Designing a nanobody against an HNH domain-containing protein

The target is an HNH domain-containing protein from Eubacteriales: MLKSCQYCGRIHPKNYDCGRKPKRIKRDTKAYRFHRTQAWQDKSIEIRRRDHYLCQCCIRLMHGTMRKHNYDDLSVHHIVPIAEDYEQRLDDDNLITVCGHHHEMAESGQIDREVLHEIAKEQNEKREMQG

The starting binder is this nanobody, numbered sequentially along its chain: EVQLVESGGGLVQPGGSLRLSCAASGSISYIFYMAWYRQAPGKGRELVAGIYSSGRTEYADSVKGRFTISRDNAKNTLYLQMNSLRPEDTAVYYCAFKGYLGSEPNAKEYWGQGTLVTVSS

Co-folded model of the target and the binder:
């Protein structure tokens, strides 16, 4: 029976070695190295620009919003984390600008990933309609 | 606190058209999914059409090419244009919204009370 792999997040045979059975996470991880790359720096700026330098959860008045137009404490969040699926690390549908509060809510599962993906897709569609 | 009200149902002949509307009252902070479901007598409720905030749509196979879902973001209103209606489309049609209230941490589903569509000669 094929199942989603809890380590890589992909569906593959149970006996397939995806090479990612974590025991302990060291400081020098794939995620750590990726965040230092120029490709990430460029993409992060691109996504912040796509999102008008505003928290996309605050602008939608989602729970925990203190003000609608929140430009403080922003970061570009990976909806599916790099550790779960490295291949999505630069996908525009997997990236969203959020404030620290909503970033923590996303990390803790208080905001469904499906919702965050739909927000990212909404932003991508708006950007494309301008072209 | 949030209420969904469907309208536009009625009696129509086979091959006819109807346009359903669903309007939300109350405060919903972010609606990420809106859909029409239907329930014929003695059957379970089934998805007819859905639309995501991104604009992505989905349709039941039985209505593809005949029904069109759309939304008016400014009014938080959902529509279903139903063309080439058939007797098997007879059902109570319900709208459903999935979204967030600012006071609630989790997404919630909201349902209307339904509007009857009858297709018969």
């Amino acid at each position: 029976m094929l199942k989603s792999c809890q380590y890589c997040g992909r569906i593959h045979p149970k006996n397939y070695d995806c090479g990612r059975k974590p025991k302990r996470i060291k400081r020098d991880t794939k995620a750590y190295r990726f965040h230092r790359t120029q490709a990430w720096q460029d993409k992060s700026i691109e996504i912040r620009r796509r999102d008008h330098y505003l928290c996309q959860c605050c602008i939608r008045l989602m729970h925990g919003t203190m003000r609608k137009h929140n430009y403080d404490d922003l970061s570009v969040h990976h909806i599916v984390p790099i550790a779960e699926d490295y291949e999505q690390r630069l996908d525009d549908d997997n990236l969203i600008t959020v404030c620290g509060h909503h970033h923590e809510m996303a990390e803790s599962g208080q905001i469904d990933r499906e919702v965050l993906h739909e927000i990212a897709k909404e932003q991508n569609e708006k950007r494309e309609m301008q072209g | 606190e949030v209420q969904l009200v469907e309208s536009g149902g009625g009696l129509v002949q086979p091959g006819g058209s109807l346009r359903l509307s669903c309007a939300a009252s109350g405060s919903i902070s972010y609606i990420f999914y809106m859909a029409w479901y239907r329930q014929a007598p003695g059957k379970g409720r089934e998805l007819v059409a859905g639309i995501y905030s991104s604009g992505r749509t989905e349709y039941a196979d039985s209505v593809k090419g005949r029904f069109t879902i759309s939304r008016d973001n400014a009014k938080n209103t959902l529509y279903l244009q139903m063309n080439s209606l058939r007797p098997e489309d007879t059902a109570v049609y319900y709208c459903a919204f999935k979204g967030y209230l600012g006071s609630e941490p989790n997404a919630k589903e909201y349902w209307g009370q339904g509007t009857l569509v009858t297709v018969s000669s």

All structures and binding effects described here are computed, not measured.

Problem. Binder Y100, in CDR3, rests against target M62 and V115. What does Y to H at position 100 do?

Solution. The predicted effect is negative, and the starting design remains the current lead. The variant cannot be placed reliably on the target. Histidine is smaller and more polar than tyrosine, so it probably covers these hydrophobic residues less well.

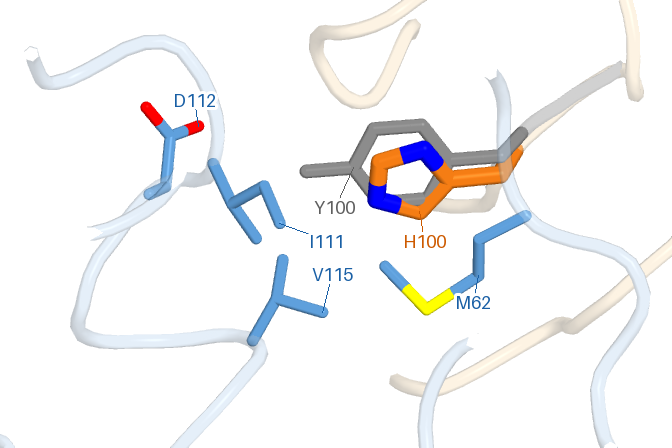
Y to H at position 100 near target M62 and V115, with the old side chain gray, the new one orange and target residues blue. The close-ups each come from a single predicted structure, whose polar contacts are dashed; the description keeps to bonds found in a majority of the models.

Problem. In CDR2, binder S54 hydrogen-bonds to target E118 and lies against K121. How does S to T at position 54 fare?

Solution. The calculation disfavors it and finds no dependable binding position, so S54 stays. Threonine keeps the hydroxyl, but its extra methyl group may crowd the site or turn that hydroxyl away from its partner.

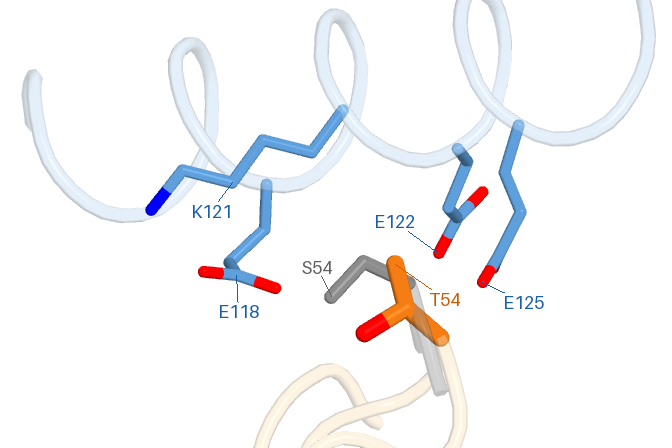
S to T at position 54, with target E118, K121, E122 and E125.

Problem. Binder Y30, in CDR1, contacts target R60, M62, V115 and I119 and hydrogen-bonds to E122. What follows from Y to E at position 30?

Solution. This substitution is disfavored and dropped, and the modelled arrangement becomes uncertain. Glutamate could in principle pair with target R60, but it likely pays more for putting a charge on a largely hydrophobic patch beside the acidic E122.

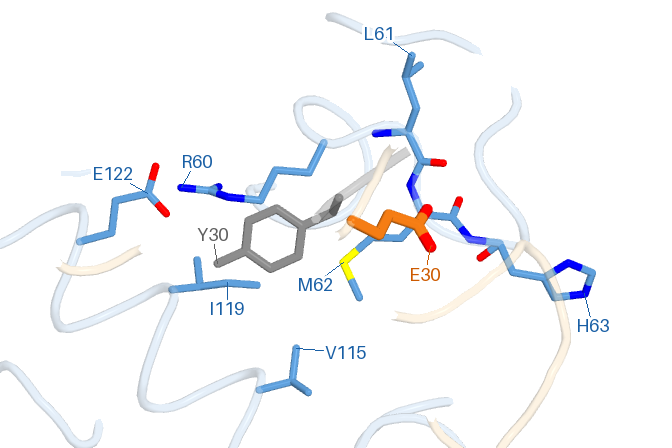
Y to E at position 30, overlaid on the earlier design's pose, with target R60, M62, V115, I119 and E122.

Problem. A variant combines Y to W at position 30, G to L at position 102 and E to D at position 104. Binder Y30 covers the patch just described, G102 hydrogen-bonds through its backbone to target H63, and binder E104 only grazes that histidine. What is the combined effect?

Solution. The predicted effect is positive, and this variant becomes the current lead. W30 lies against target R60, V115 and I119, without the hydrogen bond to E122. L102 keeps the backbone bond and reaches target L61, while D104 stays marginal. Binder S54 also gains contact with target E122. Added hydrophobic surface may explain the gain, but no single substitution can be credited.

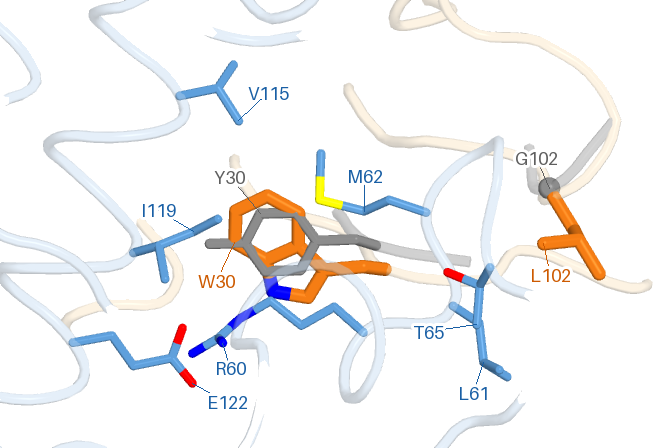
Y to W at position 30 and G to L at position 102, with target R60, L61, V115, I119 and E122.

Problem. Binder G99, in CDR3, has no lasting contact with the target. What happens with G to I at position 99?

Solution. The calculation favors it, and I99 joins the current lead. It makes no lasting contact either, but binder F32 gains target E114 and E118, and binder L102 moves from target L61 to T65. The benefit seems indirect, perhaps because replacing a flexible glycine steadies the loop and repositions its neighbors.

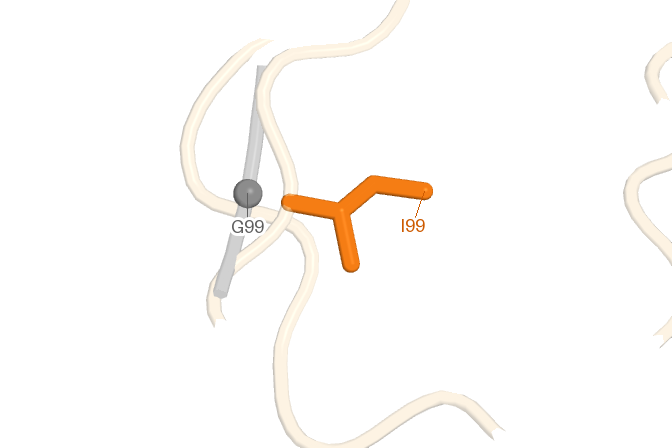
G to I at position 99, with no target residue near enough to be drawn.

Problem. Binder S29, in CDR1, touches target L61 and hydrogen-bonds to its backbone. How does S to M at position 29 compare?

Solution. Here the predicted effect is negative, so S29 is kept. Methionine still touches target L61, but the hydrogen bond is gone. The longer nonpolar side chain apparently does not make up for the missing hydroxyl.

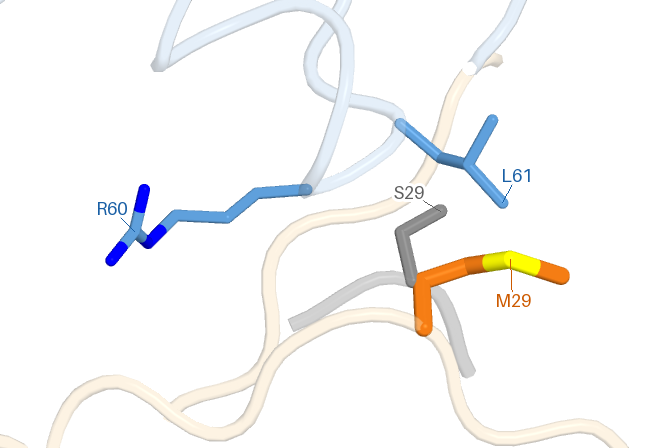
S to M at position 29, beside target R60 and L61.

Problem. Binder F32, in CDR1, sits against target E114, V115 and E118. What comes of F to K at position 32?

Solution. The variant is strongly disfavored and set aside, with no trustworthy model of its complex. Although lysine complements the glutamates in charge, the site probably depends more on a flat, nonpolar ring covering target V115.

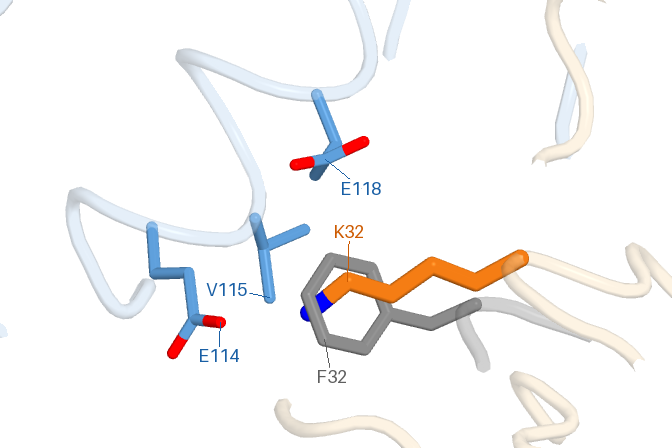
F to K at position 32, with target E114, V115 and E118.

Problem. Binder S53, in CDR2, hydrogen-bonds to target E122. Which way does S to A at position 53 move the prediction?

Solution. The predicted effect is positive, and A53 enters the current lead. Alanine only brushes target E118 and E122, but binder W30 now hydrogen-bonds to E122 and draws away from target M62. Binder S54 gains a backbone hydrogen bond to target E118 and loses contact with E122. Removing the serine hydroxyl may free that glutamate to pair with the tryptophan.

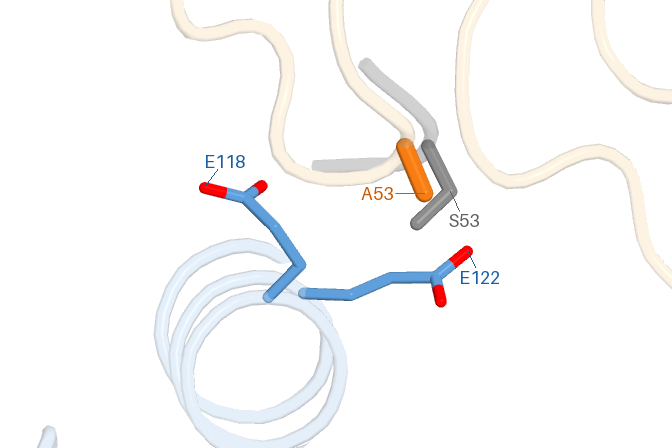
S to A at position 53, near target E118 and E122.

Problem. In CDR3, binder Y100 contacts target M62 and V115, while binder S103 skims target H63 and binder P105 leans on it. What results from combining Y to L at position 100, S to K at position 103 and P to A at position 105?

Solution. The calculation strongly disfavors the set, and the current lead stands. The binder shifts on the target. L100 retains only target M62, K103 makes a backbone-to-backbone hydrogen bond with target L61, and A105 has just glancing contacts. Binder W30 gains target E118 and E122, and the backbone of binder A53 bonds to E118. However, binder W30 and F32 leave target V115, and binder S29 stops resting on target L61. Uncovering V115 is a plausible cost, though the substitutions cannot be judged separately.

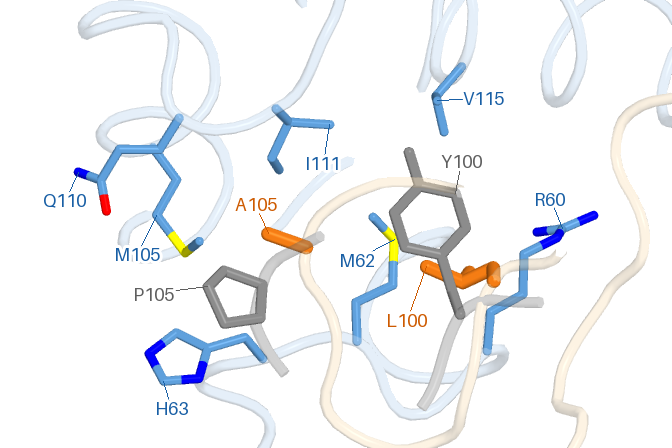
Y to L at position 100 and P to A at position 105, with target M62, H63, Q110, I111 and V115.

Problem. With binder Y100 still against target M62 and V115, what does Y to E at position 100 bring?

Solution. Its predicted effect is strongly negative, so tyrosine stays. E100 reaches M62 but not V115. Binder L102 loses its bond to target H63 and its contact with T65, and binder P105 also leaves H63. A charge on this hydrophobic surface seems to unsettle much of CDR3.

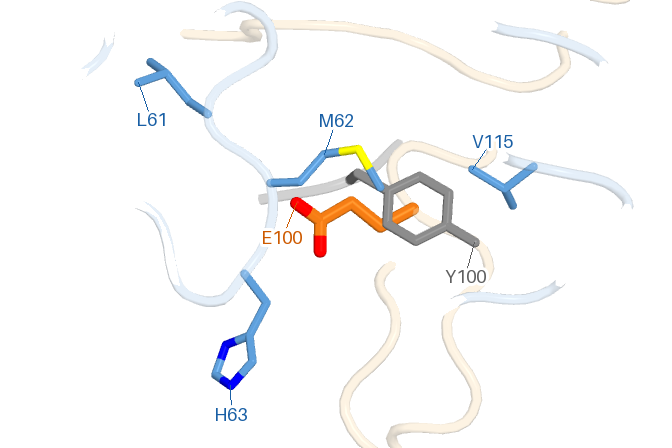
Y to E at position 100, with target L61, M62, H63 and V115.

Problem. The ring of binder F32 meets target E114, V115 and E118. How is F to H at position 32 received?

Solution. It is strongly disfavored by the calculation and is not kept. H32 contacts target V115 and E118 but loses E114. Taken with the lysine result, this suggests that the position needs nonpolar bulk, which a smaller, polar ring does not supply.

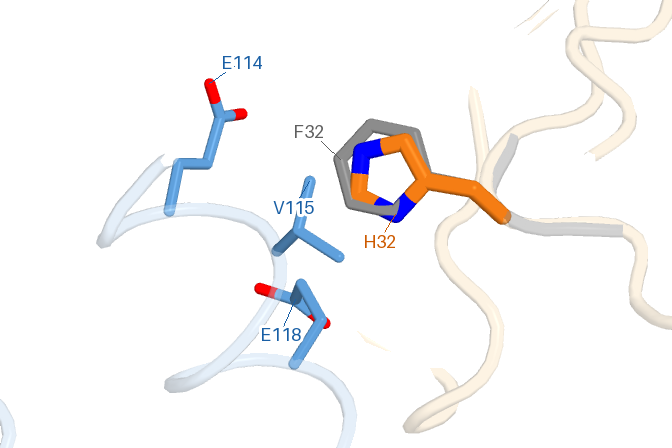
F to H at position 32, beside target E114, V115 and E118.

Problem. Binder L102 touches target T65 and hydrogen-bonds through its backbone to H63. What is the effect of L to I at position 102?

Solution. The predicted effect is about neutral, and the current lead keeps leucine. I102 preserves those interactions and adds contact with target L61. The backbone bond is available to either residue, and their similar side chains appear to serve about equally well.

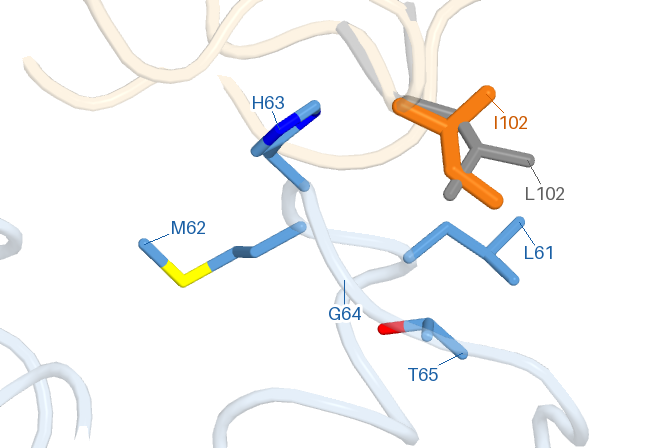
L to I at position 102, with target L61, H63 and T65.

Problem. Binder W30 covers target R60, V115 and I119 and bonds to E122. Binder A53 lightly touches target E118 and E122, and binder Y100 meets target M62 and V115. How does a variant with W to F at position 30, A to I at position 53 and Y to I at position 100 fare?

Solution. The predicted effect is strongly negative, and none of these substitutions is carried forward. F30 contacts target R60, M62 and V115, but its ring cannot hydrogen-bond to E122. I53 presses against target E118 and E122, and I100 keeps only target V115. The backbone bonds from binder S54 to target E118 and from binder L102 to target H63 disappear, and binder S29 no longer lies against target L61. Smaller side chains at 30 and 100 or crowding at 53 could each contribute.

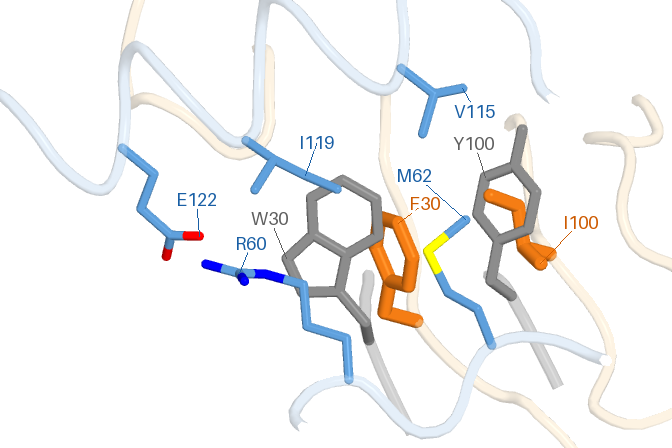
W to F at position 30 and Y to I at position 100, with target R60, M62, V115, I119 and E122.

Problem. Binder Y52, in CDR2, lies against target E118. What happens with Y to D at position 52?

Solution. The calculation strongly disfavors it and yields no reliable placement, so Y52 remains. Aspartate removes a broad ring and brings a negative charge toward target E114 and E118, which likely repel it.

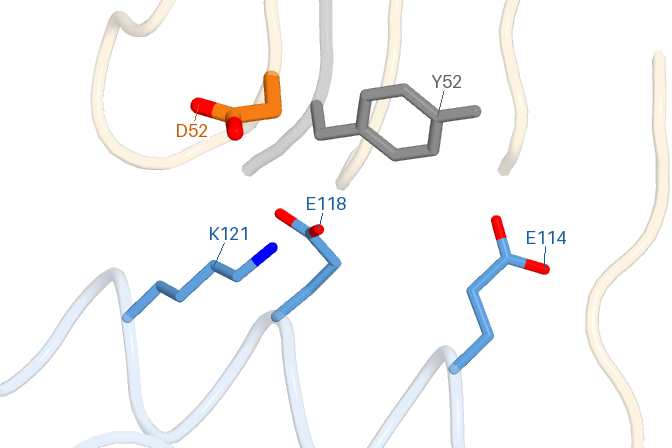
Y to D at position 52, with target E114, E118 and K121.

Problem. Binder L101, in CDR3, makes only faint contact with target L61 and H63. What does L to D at position 101 do?

Solution. This variant is favored by the calculation and becomes the current lead. The backbone of D101 hydrogen-bonds to that of target H63. Binder L102 regains target L61, while binder S29 ceases to rest on it. Since the new bond does not use the aspartate side chain, the gain may come from a better-seated loop or from removing a poorly buried leucine.

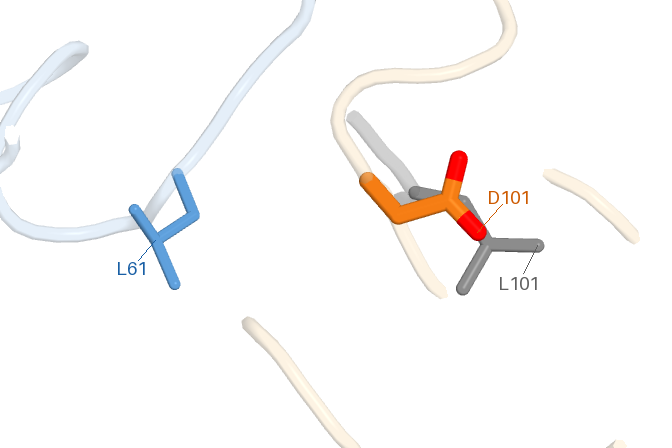
L to D at position 101, near target L61.

That variant is the best design overall, and the calculation strongly favors it over the start. It carries Y to W at position 30, S to A at position 53, G to I at position 99, L to D at position 101, G to L at position 102 and E to D at position 104. Its interface is modelled with confidence.

The final sequence is: EVQLVESGGGLVQPGGSLRLSCAASGSISWIFYMAWYRQAPGKGRELVAGIYASGRTEYADSVKGRFTISRDNAKNTLYLQMNSLRPEDTAVYYCAFKIYDLSDPNAKEYWGQGTLVTVSS

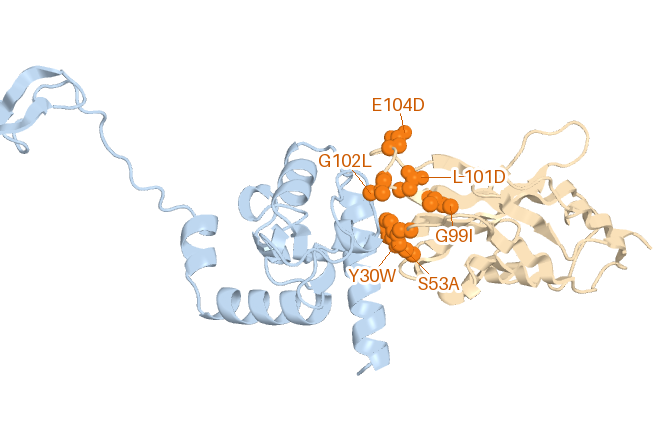
The whole final complex, with the target pale blue, the binder pale orange and side chains that differ from the start as orange spheres.

The predictions favor a binder that covers the target surface around M62, V115 and I119 with large aromatic side chains: tryptophan at 30, which also hydrogen-bonds to target E122, phenylalanine at 32 and tyrosine at 100. Along the acidic part of the target helix, they favor tyrosine over aspartate at 52, a small alanine at 53 and serine at 54 to bond with target E118. Binder R56 forms modelled salt bridges with target E114 and E118, though it lies near the like charge of K121 and no variant tests it.

In CDR3, the favored design uses the backbone at 101 and 102 to hydrogen-bond to the target loop at L61 and H63, with binder P105 resting on H63. The predictions prefer isoleucine to glycine at 99 and aspartate to leucine at 101, and they accept leucine or isoleucine at 102. They argue against methionine at 29, threonine at 54 and, above all, trading the aromatic residues at 30, 32, 52 and 100 for charged or smaller polar side chains.